# Designing a minibinder against a Thermococci DUF86 protein

This site on a DUF86 domain-containing protein from Thermococci poses a problem of mixed chemistry: its helices carry hydrophobic side chains among many charged and polar ones. A binder must displace water from this surface and make up for the interactions lost. All structures and binding effects described here are computed, not measured.

Target sequence: MKKEEIGYRIKLIEKSIQAIRTSFPKTQERFSKMGLAKDGIYKQLEFAIQNLLDALNEISSSLELGAVSYRGIIENLHKEKIIDDELKEKLDFLVQLRDVLVYNYDILNDEIAFKNMEEYLQFLEEGLKFLTSFLEGEG

Starting binder, 66 residues: MSREDKIKLVKQVLEFLYGELANAEKKLEELKKSGASEKEIKYAEQMIEYLKKAIKYYTEKLKALQ

Each candidate alters the running best, initially the starting binder, and its substitutions carry forward only if predicted binding improves. Residues belong to the binder unless identified as the target's.

## Q12->F

Q12, in helix 1, hydrogen-bonds to target E119. Is the Q12->F variant a weaker or stronger partner for the target?

Result: Much stronger, by prediction, and it becomes the running best. F12 nestles against target F93, N116, E119, Y120 and F123. Burying a ring among aromatics probably outweighs the lost hydrogen bond.

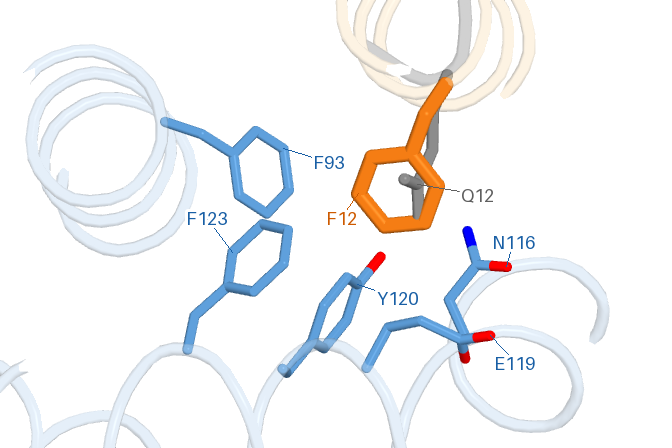
Q12->F beside target F93, Y120 and F123, with the old side chain gray, the new one orange and target residues blue. In every panel, a dashed line is a polar contact in that particular model; the text follows the consensus of the predictions, so the two can differ.

## G19->H

The backbone of G19, in helix 1, hydrogen-bonds to target N109. Is G19->H favourable or unfavourable for binding?

Result: Strongly unfavourable in the prediction, which finds no reliable binding arrangement. This close approach probably leaves no room for a ring.

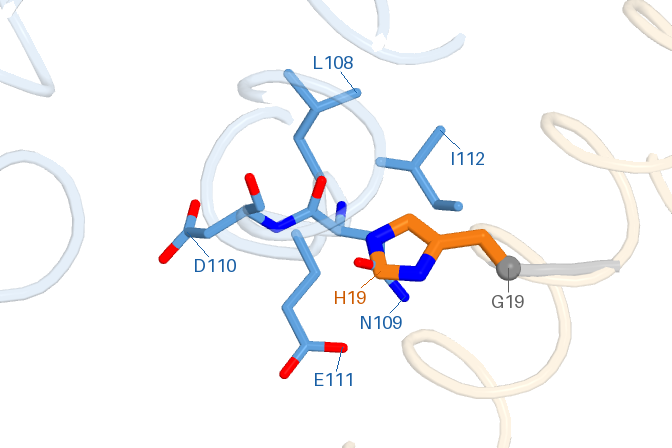
G19->H overlaid on the earlier pose, near target L108, N109 and I112.

## M47->Y

M47, in helix 2, touches target Y103 and N104. Is M47->Y worth pursuing for binding?

Result: Not for binding, which is predicted to stay about the same. Y47 touches target N104 and I107, and binder Y43 gains a hydrogen bond to target N104, apparently an even trade.

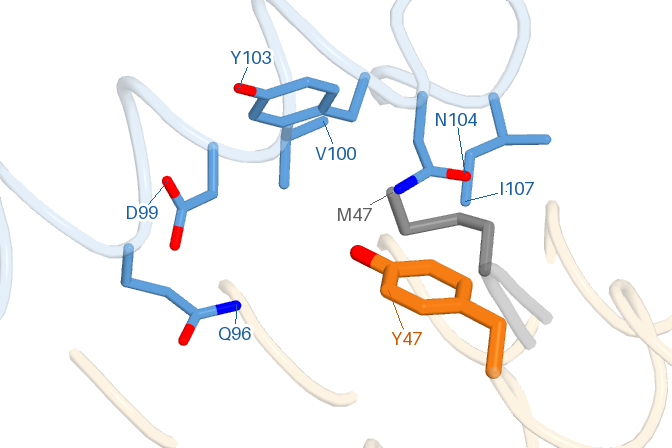
M47->Y beside target Y103, N104 and I107.

## F12->D

F12 lies among the target's aromatics, beside target E119. Would you expect F12->D to improve, impair or maintain binding?

Result: It likely impairs binding severely, and no dependable complex is modelled. Aspartate presumably forfeits the ring's packing and repels target E119.

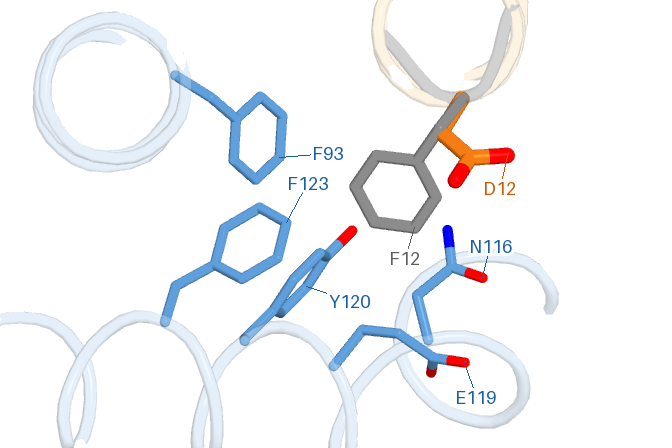
F12->D overlaid on the earlier pose, near target F93, E119 and F123.

## L9->M/E20->Y

In helix 1, L9 touches target E89 and F123; E20 touches target V100, L108 and N109, hydrogen-bonding to the last one's backbone. What verdict describes the binding consequence of L9->M/E20->Y?

Result: Improvement, as predicted binding goes, so both carry forward. The old contacts persist, while M9 adds target K90 and Y20 adds target I107. Broader packing may help, but neither substitution is tested alone.

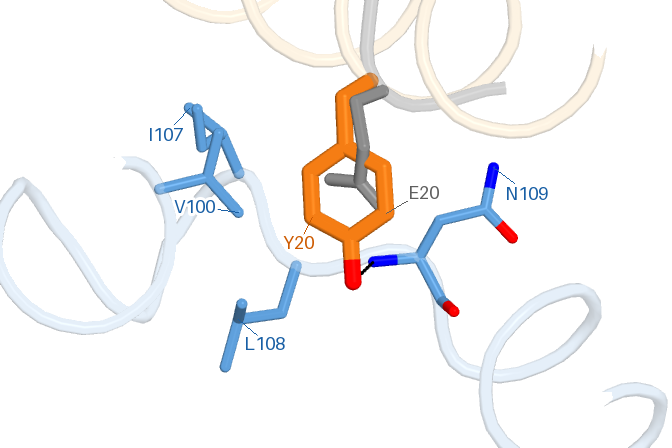
E20->Y beside target V100, I107, L108 and N109.

## M9->F/Y50->N

M9 touches target E89, K90 and F123; Y50, in helix 2, hydrogen-bonds to target R71 and D99. Does M9->F/Y50->N make a weaker or stronger partner?

Result: Weaker, the prediction suggests. F9 keeps the same neighbours, but N50 makes no lasting contact, and binder V13, F16 and Y20 each lose an interaction. Asparagine's shorter reach may matter, though either substitution could be responsible.

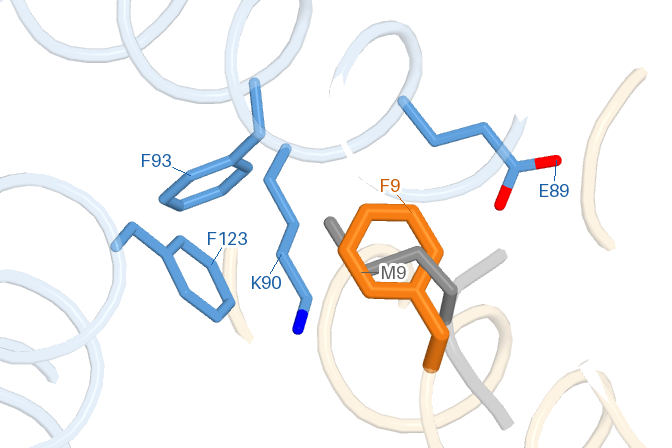
M9->F beside target E89, K90, F93 and F123.

## F12->Y/E15->Q

F12 occupies the target's aromatic patch, and E15, a turn along, forms a salt bridge with target K115. Is F12->Y/E15->Q favourable or unfavourable?

Result: Highly unfavourable for computed binding, with no trustworthy pose. Burying a hydroxyl, losing the charge pair, or both could explain it.

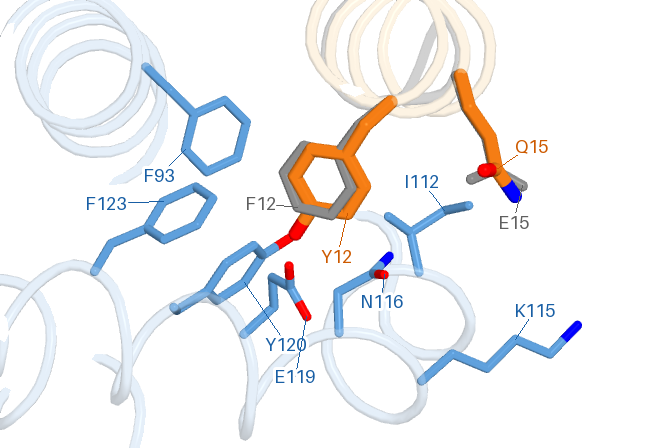
F12->Y/E15->Q beside target F93, K115, Y120 and F123.

## M9->L/F12->W

M9 and F12 both rest against target F123, with M9 also reaching target E89 and K90. Is M9->L/F12->W worth pursuing?

Result: No, it is predicted to bind far worse. L9 loses target K90, while W12 retains phenylalanine's neighbours and hydrogen-bonds to target N116. These contacts hardly explain so large a drop; the bulkier ring may fit poorly, but its effect is not isolated.

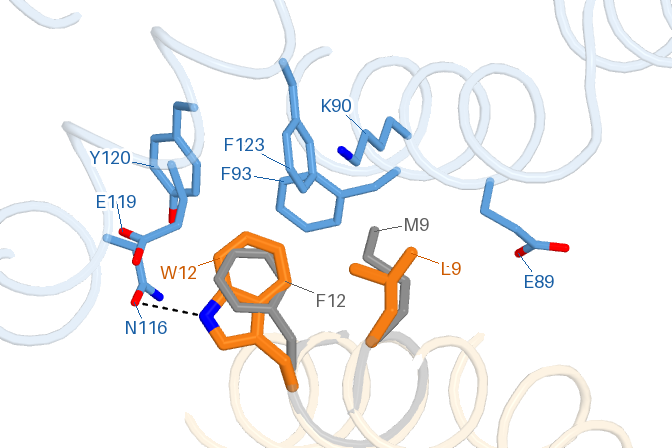
M9->L/F12->W beside target K90, F93, N116 and F123.

## Y43->E

Y43, in helix 2, leans on target Y103. Does Y43->E improve, impair or maintain binding?

Result: It likely maintains binding, as modelled. E43 only grazes target Y103, suggesting that this ring contact contributes little.

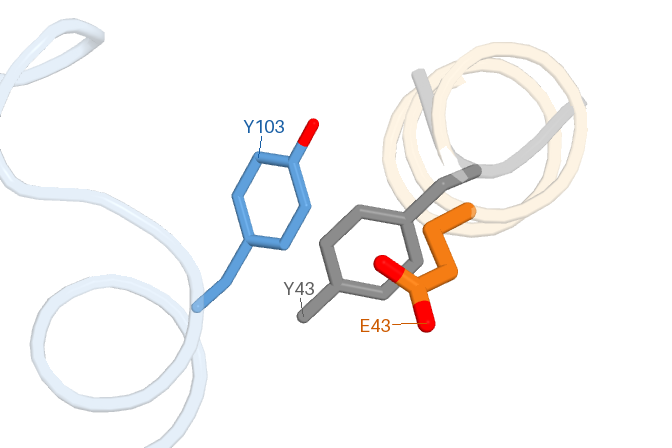
Y43->E beside target Y103.

## K6->G/N23->D

In helix 1, K6 brushes target D85, and N23 hydrogen-bonds to the backbone of target I107 and L108. What does K6->G/N23->D mean for binding?

Result: Decline. The predicted loss is large, and no reliable pose emerges. Glycine may destabilize the helix, and aspartate lacks asparagine's hydrogen-bond donor; either could contribute.

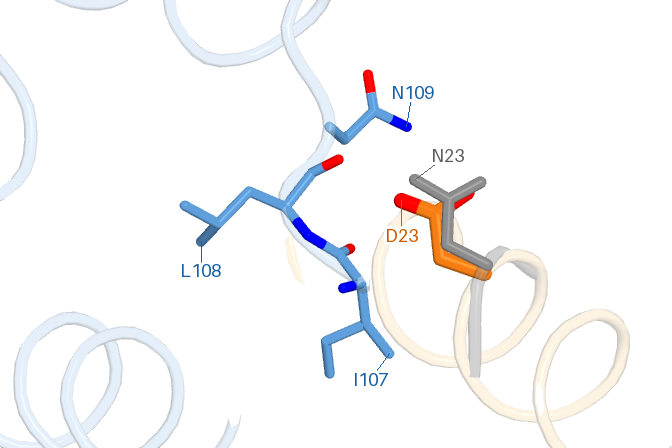
N23->D overlaid on the earlier pose, near target I107, L108 and N109.

## Y50->L

Y50 lies against target D99 and hydrogen-bonds to it and to target R71. Is the Y50->L variant a weaker or stronger partner?

Result: Weaker, it appears from the model. L50 holds no stable contact, and binder M9, V13 and Y20 each lose an interaction. A shorter, wholly nonpolar side chain probably suits this charged area poorly.

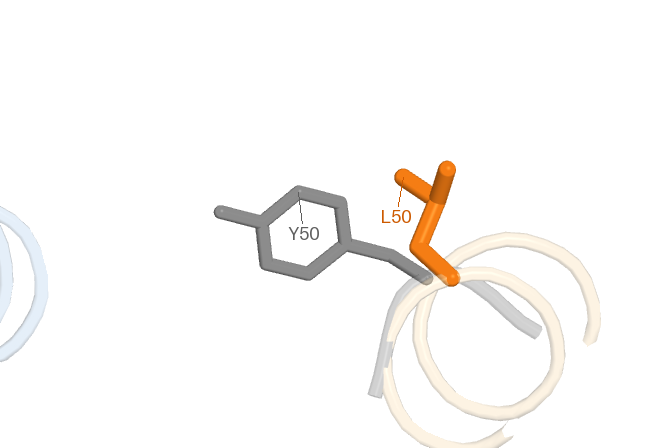
Y50->L with the old binder overlaid on the new pose and no target residue near enough to draw.

## F12->Q

F12 contacts target F93, N116, E119, Y120 and F123. Is restoring glutamine through F12->Q favourable or unfavourable?

Result: Very unfavourable for predicted binding, and the binder's placement becomes uncertain. A flexible polar amide seems a poor replacement for a ring among aromatics.

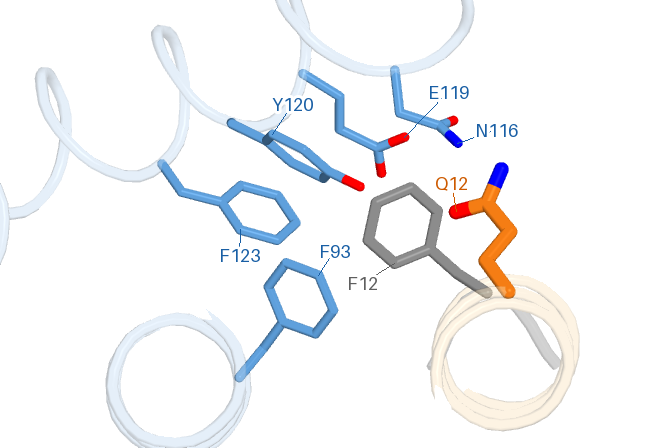
F12->Q beside target F93, Y120 and F123.

## M47->Y alongside M9 and Y20

In the present running best, M47 touches only target Y103. Is M47->Y worth pursuing here?

Result: No, modelled binding is worse. Y47 again shifts to target N104 and I107, but now Y50 loses its hydrogen bond to target D99, while V13 and Y43 part from target F93 and Y103, respectively. These indirect losses may explain why a previously neutral substitution now costs something.

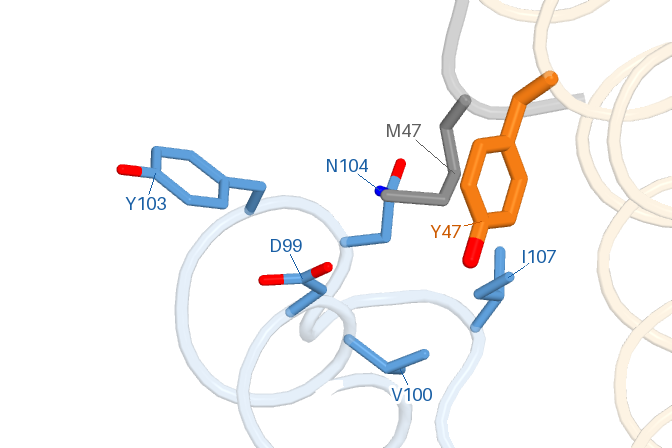
M47->Y beside target D99, Y103, N104 and I107.

## N23->H

N23 hydrogen-bonds to the target backbone at I107 and L108. Would N23->H improve, impair or maintain binding?

Result: It is expected to impair binding. H23 touches target I107 and N109 but keeps only the hydrogen bond to target L108. The compact amide probably matches this backbone's geometry better.

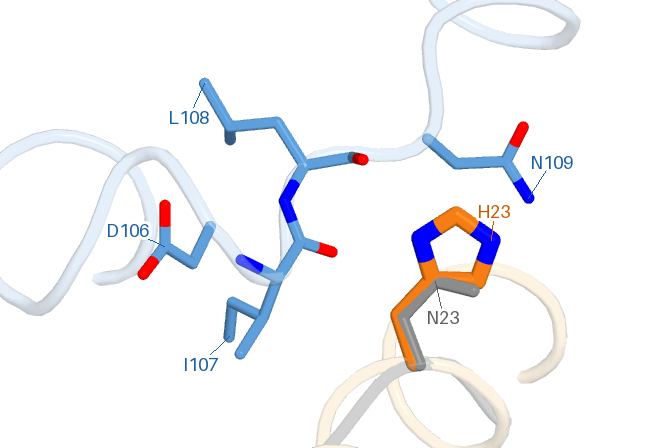
N23->H beside target I107, L108 and N109.

## Y20->S

Y20 covers target V100, I107, L108 and N109 and hydrogen-bonds to the last one's backbone. Which verdict describes the binding consequence of Y20->S?

Result: Improvement, according to the prediction, making this the running best. S20 scarcely meets the target, but E15 gains contacts with target I112 and N116, and F16 with target L108, while binder G19 and K27 lose contacts. A small residue may let helix 1 settle more favourably.

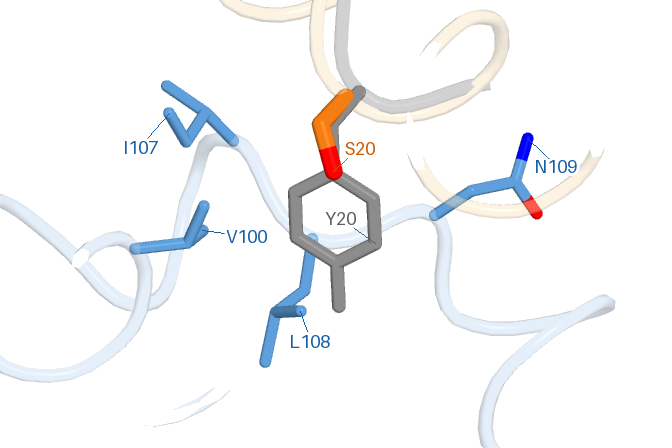
Y20->S beside target V100, I107, L108 and N109.

## Y50->R

Y50 now contacts only target D99, through packing and a hydrogen bond. Does Y50->R make a weaker or stronger partner?

Result: Apparently neither, as computed. R50 finds no lasting partner, but L17 gains contact with target Q96, and M47 with target V100. These gains may compensate, or a long positive side chain may simply be tolerated near an acid.

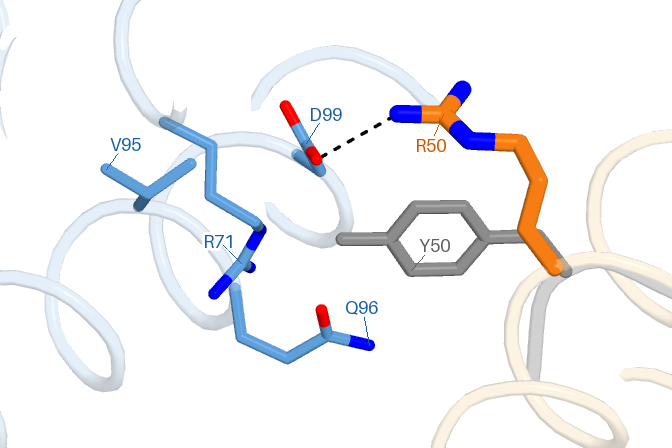
Y50->R beside target R71, Q96 and D99.

## Y50->G/L51->A

Y50 engages target D99, while its neighbour L51 skims target V100 and I107. Is Y50->G/L51->A favourable or unfavourable?

Result: Strongly unfavourable for predicted binding. Neither new residue holds a target contact, and binder Y43 and M47 both lose target Y103. Removing bulk and introducing glycine may undermine helix 2, though the two effects cannot be separated.

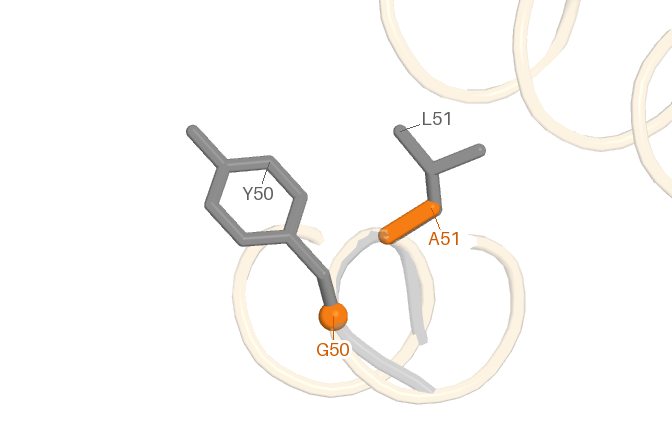
Y50->G/L51->A with the old binder overlaid on the new pose and no target residue near enough to draw.

## L17->N

L17, in helix 1, lightly contacts target Q96. Does L17->N improve, impair or maintain binding?

Result: It likely maintains binding, the model suggests. N17 hydrogen-bonds to target Q96, perhaps only repaying the cost of taking both amides out of water.

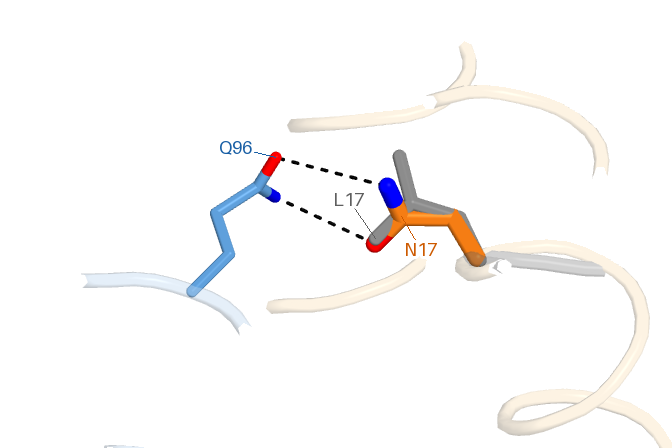
L17->N beside target Q96.

## L9->M/Q12->F/E20->S

The best design overall carries these three substitutions and is predicted to bind far better than the start, with a confidently modelled interface.

Final sequence: MSREDKIKMVKFVLEFLYGSLANAEKKLEELKKSGASEKEIKYAEQMIEYLKKAIKYYTEKLKALQ

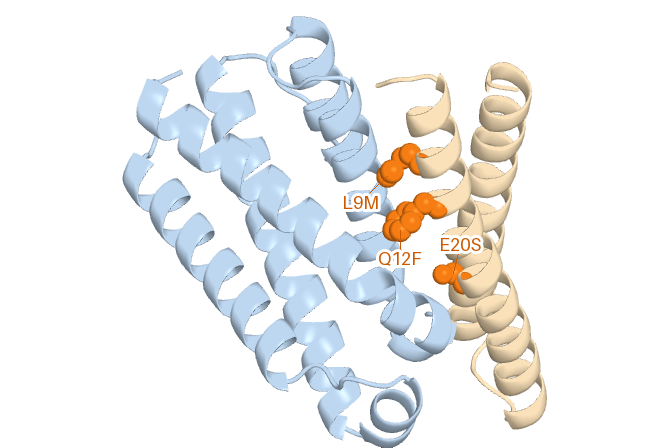
The final complex, with the target pale blue, the binder pale orange and side chains differing from the start as orange spheres.

## What this target wants

The predictions favour an interface carried by helix 1, above all by phenylalanine at binder position 12 against target F93, Y120 and F123. Hydrophobic M9, V13 and F16 surround it, E15 pairs with target K115, and the N23 amide holds the target backbone at I107 and L108. They also favour small residues near the target loop: glycine over histidine at 19, and serine over tyrosine at 20.

On helix 2, they support keeping methionine at 47 and tyrosine at 50, although arginine serves about as well at 50. Binder positions 17 and 43 tolerate the polar replacements tried.

The predictions argue against aspartate or glutamine at 12, histidine at 19 or 23, leucine at 50, and trimming 50 and 51 together. Tyrosine and tryptophan at 12 also look risky, though each appears only alongside another substitution.